Engineer: The target is a glutaredoxin domain-containing protein: MNVKVYSKVNCFPCKLTKRWLSEHNVNYDYEEFDPKEEADYAVVRERLMEYGFMSFPVVTITDDENNVINKWSGFAPNKLKSLIK

The starting nanobody, numbered sequentially, is: QVQLQESGGGLVQAGGSLRLSCAASGTSISLYIFGWYRQAPGKERELVAGIYSASITYYADSVKSRFTISRDNAKNTVYLQMNSLKPEDTAVYYCAADYLGRNFDTYWGQGTQVTVSS

Here is the predicted structure of the unmutated complex.
Amino acid sequence: MNVKVYSKVNCFPCKLTKRWLSEHNVNYDYEEFDPKEEADYAVVRERLMEYGFMSFPVVTITDDENNVINKWSGFAPNKLKSLIK
Amino acid sequence: QVQLQESGGGLVQAGGSLRLSCAASGTSISLYIFGWYRQAPGKERELVAGIYSASITYYADSVKSRFTISRDNAKNTVYLQMNSLKPEDTAVYYCAADYLGRNFDTYWGQGTQVTVSS
């Protein structure tokens, strides 16, 4: 099971999510987008909006075959708790 | 939409204290999450403190235990209490707000200068 966090530079809820995962010993990948890199940032923002997300961070949970098991946006402790059963 | 006005900056000696204010207008601050950021000359802007809800806050390691972020919904204002100031805290401080955590496009104030002399 693979946890990935999509974030942006200087994102407060992203830092809360990263801290939560680290404090609960959950392994995760972290990718950070810089709004100053306008072309790359615009592509990511549009892609997330197409999936119905309005905020960073976006968290995705995939199995070993890269199937998406779950995804959400924002700092969501109730959803993060599902990762530590 | 929301308009943010920072105040409370100035010149202070090392070890001193300042309280920054971020007055919001145009809507109630209760629907927003807030951050205080700073930018020193020649450096990138950095998140200093954030307030997600009444009980959930964040502080950069460089300011932890010295700075306190708070909000006053009755005055529609967010504060940054800065204690034990150091010369390296010298920067322009910015208040920033995200409606309902929607942070693709953040609202920024114009900034207030804080200068800490040795």
């Amino acid at each position: 099971m693979n946890v990935k966090v999509y974030s942006k530079v200087n994102c407060f809820p992203c830092k809360l999510t990263k801290r939560w995962l680290s404090e609960h010993n959950v392994n995760y990948d972290y990718e950070e987008f810089d709004p100053k890199e306008e072309a790359d940032y615009a592509v990511v923002r549009e892609r997330l909006m197409e999936y119905g997300f309005m905020s960073f961070p976006v968290v995705t949970i995939t199995d070993d075959e890269n199937n998406v098991i779950n995804k959400w946006s924002g700092f969501a402790p109730n959803k993060l708790k599902s990762l530590i059963k | 939409q929301v308009q943010l006005q920072e105040s409370g900056g100035g010149l202070v000696q090392a070890g001193g204290s300042l309280r920054l204010s971020c007055a919001a207008s145009g809507t109630s601050i209760s629907l927003y999450i807030f951050g205080w950021y700073r930018q020193a000359p020649g450096k990138e802007r950095e998140l200093v403190a954030g307030i997600y809800s009444a009980s959930i806050t964040y502080y950069a390691d460089s300011v932890k235990s010295r700075f306190t972020i708070s909000r006053d919904n009755a005055k529609n204002t967010v504060y940054l209490q800065m204690n034990s100031l150091k010369p390296e805290d010298t920067a322009v401080y910015y208040c920033a707000a995200d409606y309902l955590g929607r942070n693709f496009d953040t609202y920024w104030g114009q900034g207030t200068q804080v200068t800490v002399s040795s």

Analyst: Every structure and outcome here comes from computational prediction, with nothing measured in a lab.

Engineer: The binder's Tyr52 in CDR2 packs against target Phe12, Leu16 and Phe75, hydrogen-bonding to Phe75's backbone, while Gly101 in CDR3 grazes Ser55. Are p.Tyr52Arg and p.Gly101Arg worth making together?

Analyst: Not for binding; no real difference is predicted. Both arginines only brush the target. Binder Asp98 gains a salt bridge to target Lys8 while binder Asp105 loses one to target Arg45, so gains may offset losses. The baseline stays.

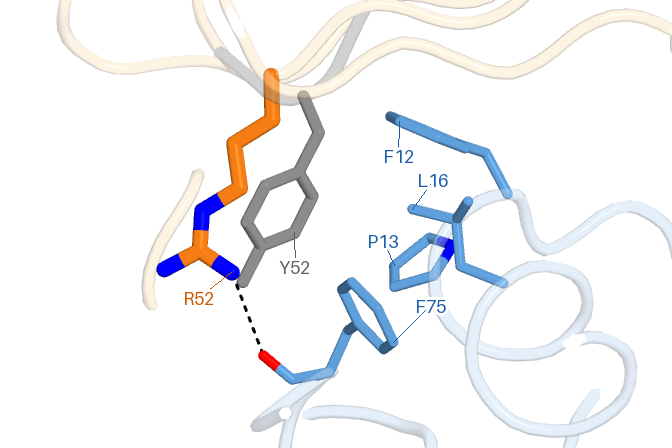
Close-up of p.Tyr52Arg with target Phe12, Pro13, Leu16 and Phe75, showing the old side chain gray, the new one orange and target residues blue. Only one of the repeated predictions is pictured each time, with dashes for its possible hydrogen bonds; the text follows the consensus of the predictions, so the two can differ.

Engineer: Our Phe104 in CDR3 lies against target Arg45, Leu48, Met49 and Phe53 through Phe56, its backbone bonded to Tyr41. Does p.Phe104Tyr bind more tightly?

Analyst: No, about as tightly, by prediction. Tyrosine keeps most of that packing and hydrogen-bonds to Phe53's backbone. This largely hydrophobic patch seems to accept either ring. We keep phenylalanine.

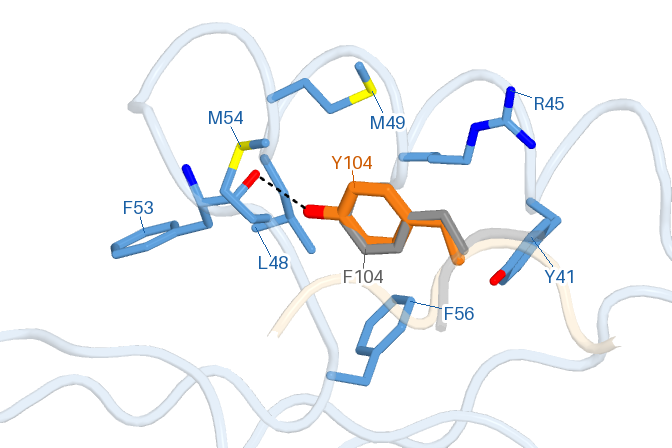
Close-up of p.Phe104Tyr with target residues including Arg45, Met49, Phe53 and Phe56.

Engineer: Our Asp98 in CDR3 has no steady target contact. Rate p.Asp98Gly for binding.

Analyst: Harmful, most likely, so it is dropped. No reliable pose emerges, leaving no contacts to explain it. Glycine might loosen the loop or remove a useful charge.

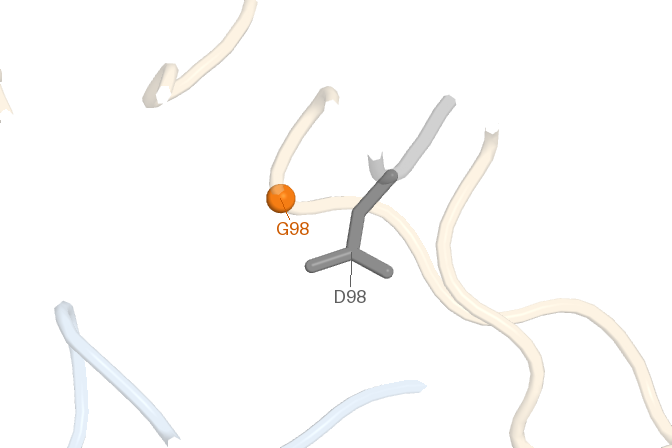
Close-up of p.Asp98Gly, with no target residue near enough to draw.

Engineer: Our Tyr58 in CDR2 rests on target Phe12 and Lys15, and Asp98 still lacks a steady partner. Would p.Tyr58Asp with p.Asp98Glu damage the interface?

Analyst: No, predicted binding benefits greatly, and this becomes the baseline. Asp58 forms salt bridges with target Lys15 and Arg19, and the longer Glu98 reaches Lys8. Both acids meet positive charges, a plausible reason, though this round cannot divide the credit.

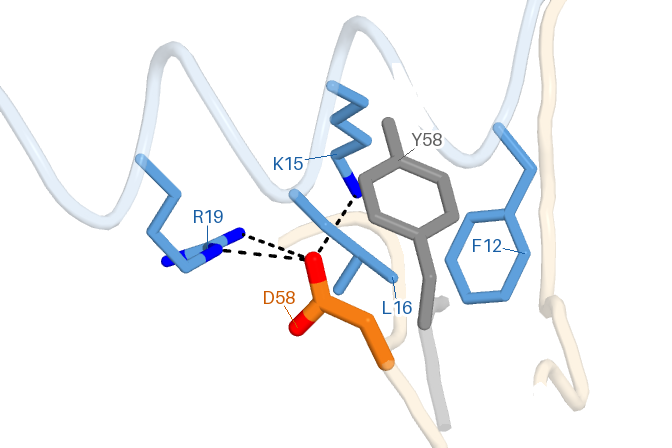
Close-up of p.Tyr58Asp with target Phe12, Lys15, Leu16 and Arg19.

Engineer: Our Thr106 in CDR3 hydrogen-bonds to target Lys8. If we introduce p.Thr106Asn, should the binder improve?

Analyst: Yes, improvement is expected, and we carry it forward. Asparagine keeps that bond and adds one to the backbone of target Asn10, probably because its amide reaches farther and can both donate and accept. Our Glu98 also gains a bond to target Phe12's backbone.

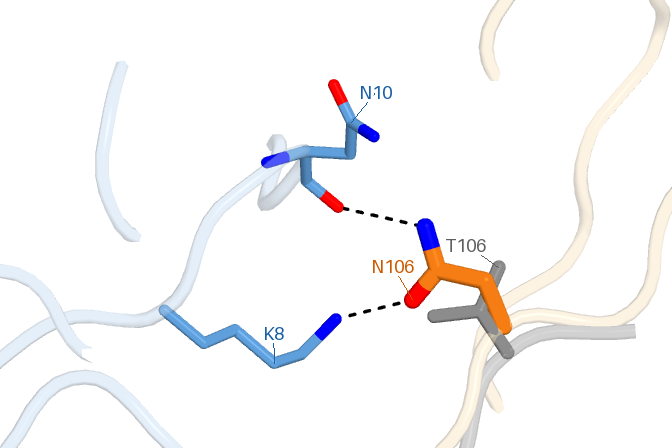
Close-up of p.Thr106Asn with target Lys8 and Asn10.

Engineer: Our Arg102 in CDR3 leans on target Met54. Is p.Arg102Ile worth it?

Analyst: Probably not; binding is predicted to fall sharply, so arginine stays. Isoleucine still touches Met54, and the contacts don't explain the loss. Charge or a long, flexible side chain may matter.

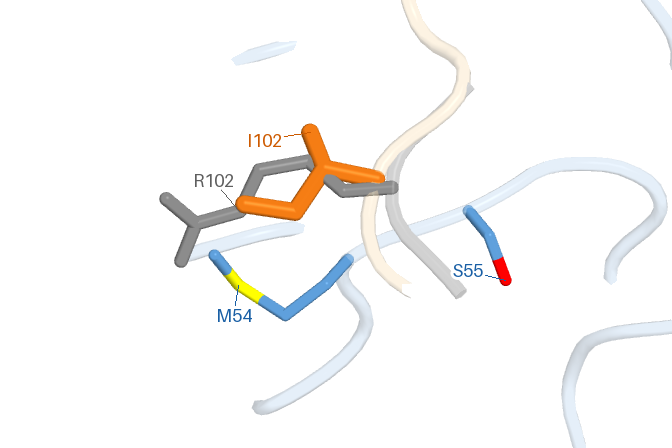
Close-up of p.Arg102Ile with target Met54 and Ser55.

Engineer: At that same contact with Met54, does p.Arg102Lys bind more tightly than the baseline?

Analyst: No, it is predicted to bind about as tightly, and the baseline stands. Lysine also rests on Met54. It shares arginine's positive charge and unbranched stem, either of which could be what isoleucine lacks.

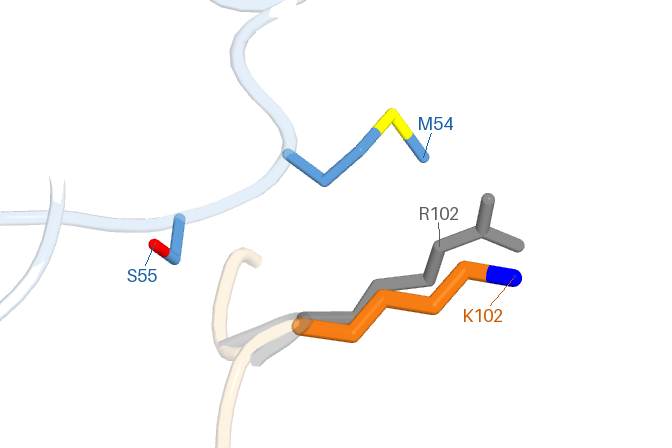
Close-up of p.Arg102Lys with target Met54 and Ser55.

Engineer: Our Ile33 in CDR1 packs against target Phe12 and Pro13, while Glu98 pairs with Lys8 and bonds to Phe12's backbone. Rate p.Ile33Ala with p.Glu98Asn.

Analyst: Very harmful, most likely, and neither is kept. Ala33 retains only Pro13, and the shorter, neutral Asn98 merely skims the target. The lost salt bridge is a suspect, but either change could be responsible.

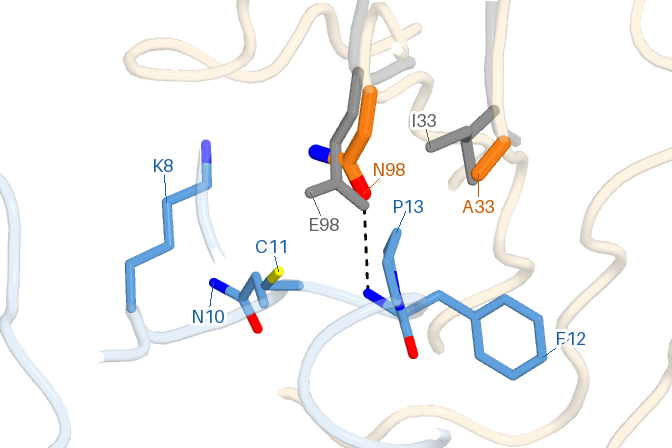
Close-up of p.Glu98Asn and p.Ile33Ala with target Lys8, Asn10, Cys11, Phe12 and Pro13.

Engineer: With Ile33 back on Phe12 and Pro13, and our CDR2 Ile56 against target Leu16, would p.Ile33Tyr plus p.Ile56Ser damage the interface?

Analyst: Yes, predicted binding suffers badly, so the baseline holds. Tyr33 extends to Leu16, Ser56 lets go of it, and our Tyr52 loses its packing on Phe12, Leu16 and Phe75. The new ring may crowd Tyr52 out, though the serine could also hurt.

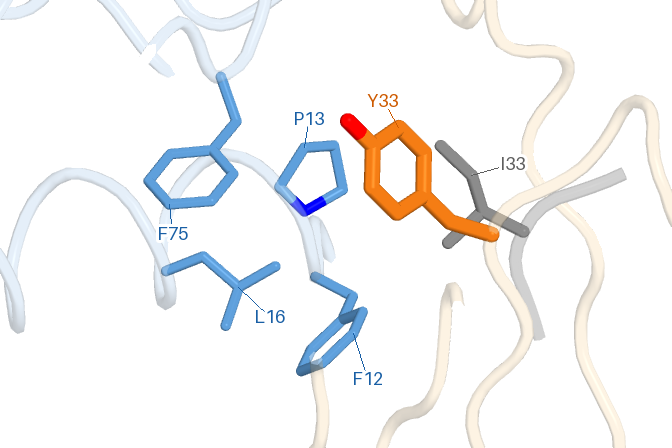
Close-up of p.Ile33Tyr with target Phe12, Pro13, Leu16 and Phe75.

Engineer: Our Asn103 in CDR3 packs against target Lys8, Ser55 and Phe56, with hydrogen bonds to Lys8 and Phe56's backbone. Should we expect improvement from p.Asn103Glu, plus p.Ile33Trp beside Phe12 and Pro13?

Analyst: No, expect a steep decline; we keep neither. Glu103 makes just a backbone bond to target Met54. Trp33 spreads onto Leu16 and Phe75, and again our Tyr52 loses its packing. That fits crowding by a large residue at 33, but the effects are entangled.

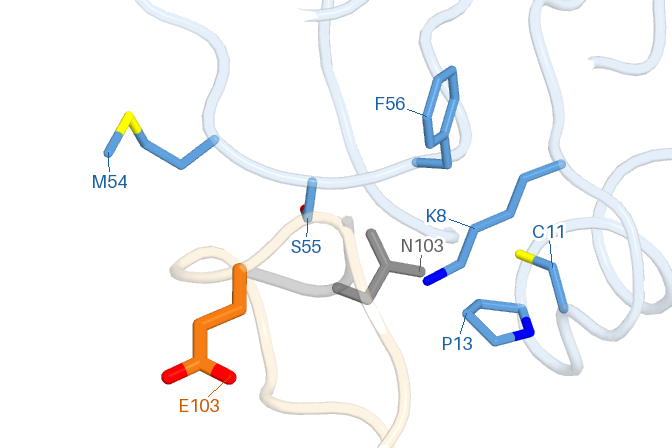
Close-up of p.Asn103Glu with target residues including Lys8, Met54, Ser55 and Phe56.

Engineer: Asn103 holds those same contacts, and our Phe104 sits against target Arg45, Leu48, Met49, Met54 and Phe56. Is p.Asn103Tyr with p.Phe104Leu worth trying?

Analyst: Probably not; a large loss is predicted, and both are discarded. The pose is too uncertain to read. Tyrosine may be too bulky at 103, or leucine may fill the patch less well than a ring.

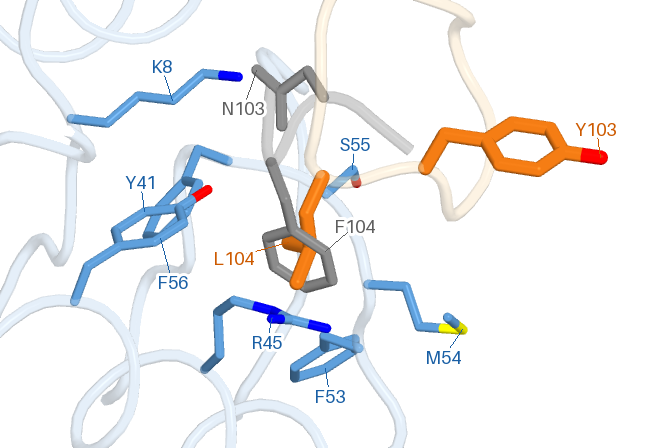
Close-up of p.Phe104Leu and p.Asn103Tyr with target residues including Lys8, Tyr41, Arg45 and Phe56.

Engineer: Our Ile33 contacts target Phe12 and Pro13, and Gly101 grazes Met54 and Ser55. Does p.Ile33Ala with p.Gly101Pro bind more tightly?

Analyst: Yes, more tightly, the prediction says, making this the baseline. Both new residues touch only lightly, and our Thr57 backbone gains a bond to target Arg19. Contacts explain little; proline may stiffen CDR3 in a useful shape, though neither change is isolated. Alanine's acceptability here points toward Asn98 as the problem in its earlier pairing.

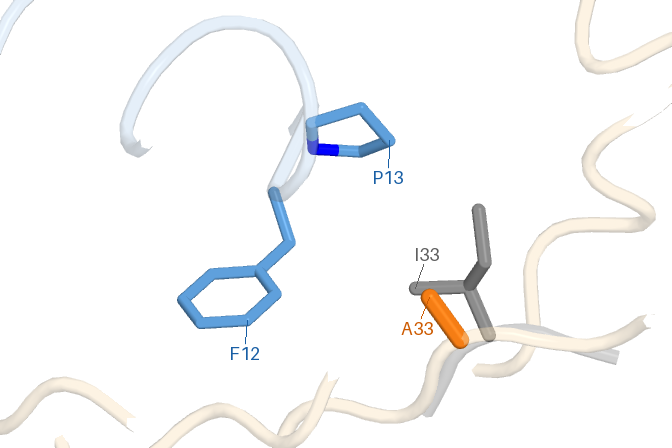
Close-up of p.Ile33Ala with target Phe12 and Pro13.

Engineer: Our Asn103 still engages target Lys8, Ser55 and Phe56. Rate p.Asn103Gly alone.

Analyst: Harmful to binding, most likely, so asparagine stays. Glycine trades those contacts for a backbone bond to target Met54. This suggests the asparagine side chain helps anchor the loop, consistent with the declines in the pairs carrying glutamate or tyrosine there.

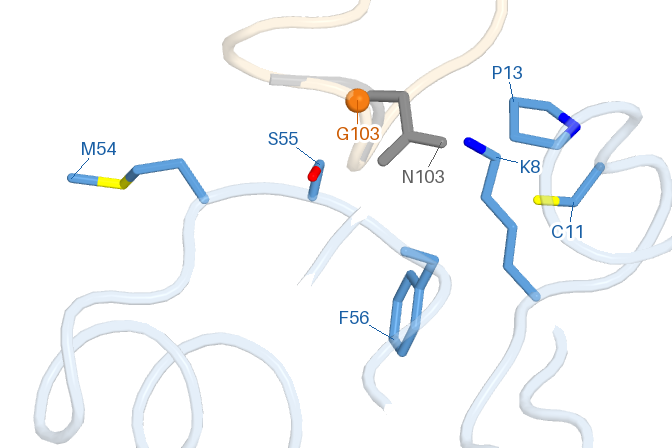
Close-up of p.Asn103Gly with target residues including Lys8, Met54, Ser55 and Phe56.

Engineer: Our Gly50 and Ile51 in CDR2 each just brush target Phe12. Would p.Gly50Ser with p.Ile51Tyr damage the interface?

Analyst: Yes, binding likely suffers, and the baseline is unchanged. Ser50 presses on Phe12, while Tyr51 finds no steady partner. Our Tyr52 and Asp58 lose their packing on Phe12, and Thr57 its bond to Arg19, so either change may be shifting CDR2.

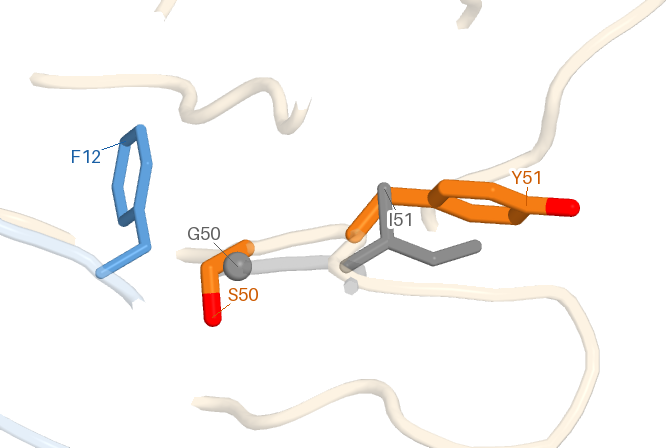
Close-up of p.Gly50Ser and p.Ile51Tyr with target Phe12.

Engineer: Our Asp58 pairs with target Lys15 and Arg19. Glu98 pairs with Lys8, touches Cys11 and bonds to Phe12's backbone. Should p.Asp58Tyr with p.Glu98Gln improve things?

Analyst: No, expect a large decline; both acids stay. Tyr58 packs against Phe12 and Arg19, and Gln98 keeps the Cys11 and Phe12 contacts, but neither can form salt bridges. Since much of the fit survives, lost charge is the likely cause.

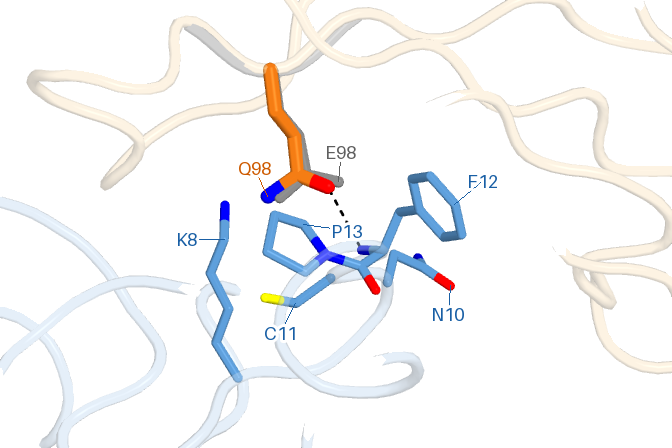
Close-up of p.Glu98Gln with target Lys8, Asn10, Cys11, Phe12 and Pro13.

Engineer: With Glu98 on Lys8, Cys11 and Phe12 as before, is p.Glu98Leu alone worth it?

Analyst: Probably not; binding is predicted to fall, so it is left out. Leucine packs against target Cys11 and Pro13 but gives up the salt bridge and hydrogen bond. Hydrophobic contact apparently cannot replace them.

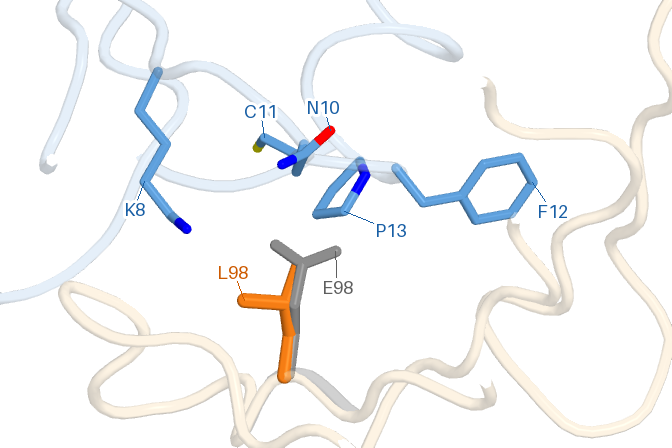
Close-up of p.Glu98Leu with target Lys8, Asn10, Cys11, Phe12 and Pro13.

Engineer: Which design is best overall?

Analyst: The one carrying p.Ile33Ala, p.Tyr58Asp, p.Asp98Glu, p.Gly101Pro and p.Thr106Asn. It has a confidently modelled interface and is predicted to bind far better than the start: QVQLQESGGGLVQAGGSLRLSCAASGTSISLYAFGWYRQAPGKERELVAGIYSASITDYADSVKSRFTISRDNAKNTVYLQMNSLKPEDTAVYYCAAEYLPRNFDNYWGQGTQVTVSS

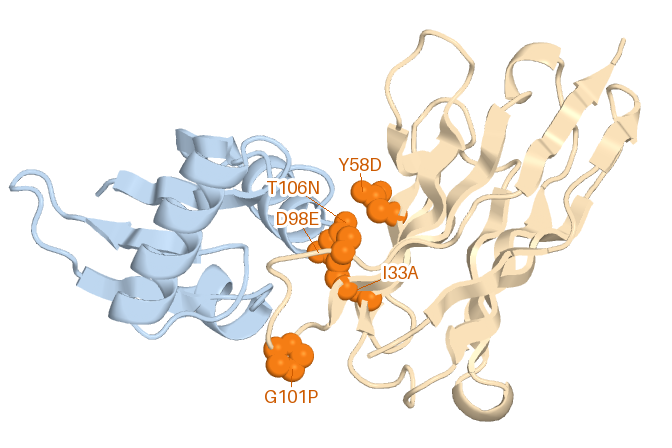
The whole final complex, with the target pale blue, the binder pale orange and side chains that differ from the start as orange spheres.

Engineer: What does this target want from a binder?

Analyst: The predictions favor acids facing its positive charges: binder Asp58 for target Lys15 and Arg19, and Glu98 for Lys8. They favor asparagines at binder 103 and 106, hydrogen-bonding around target Lys8, Asn10 and Phe56, a phenylalanine or tyrosine at 104 against Met49, Met54 and Phe56, and arginine or lysine at 102. Alanine at 33 and proline at 101 are favored as a pair.

Binder Tyr52 and Ile56 cover the hydrophobic area around target Leu16, although arginine at 52 is tolerated alongside Arg101. The predictions discourage removing the acids, replacing Asn103 or putting isoleucine at 102. Less certainly, since the evidence comes from paired changes, they discourage large rings at 33 and added bulk at 50 and 51.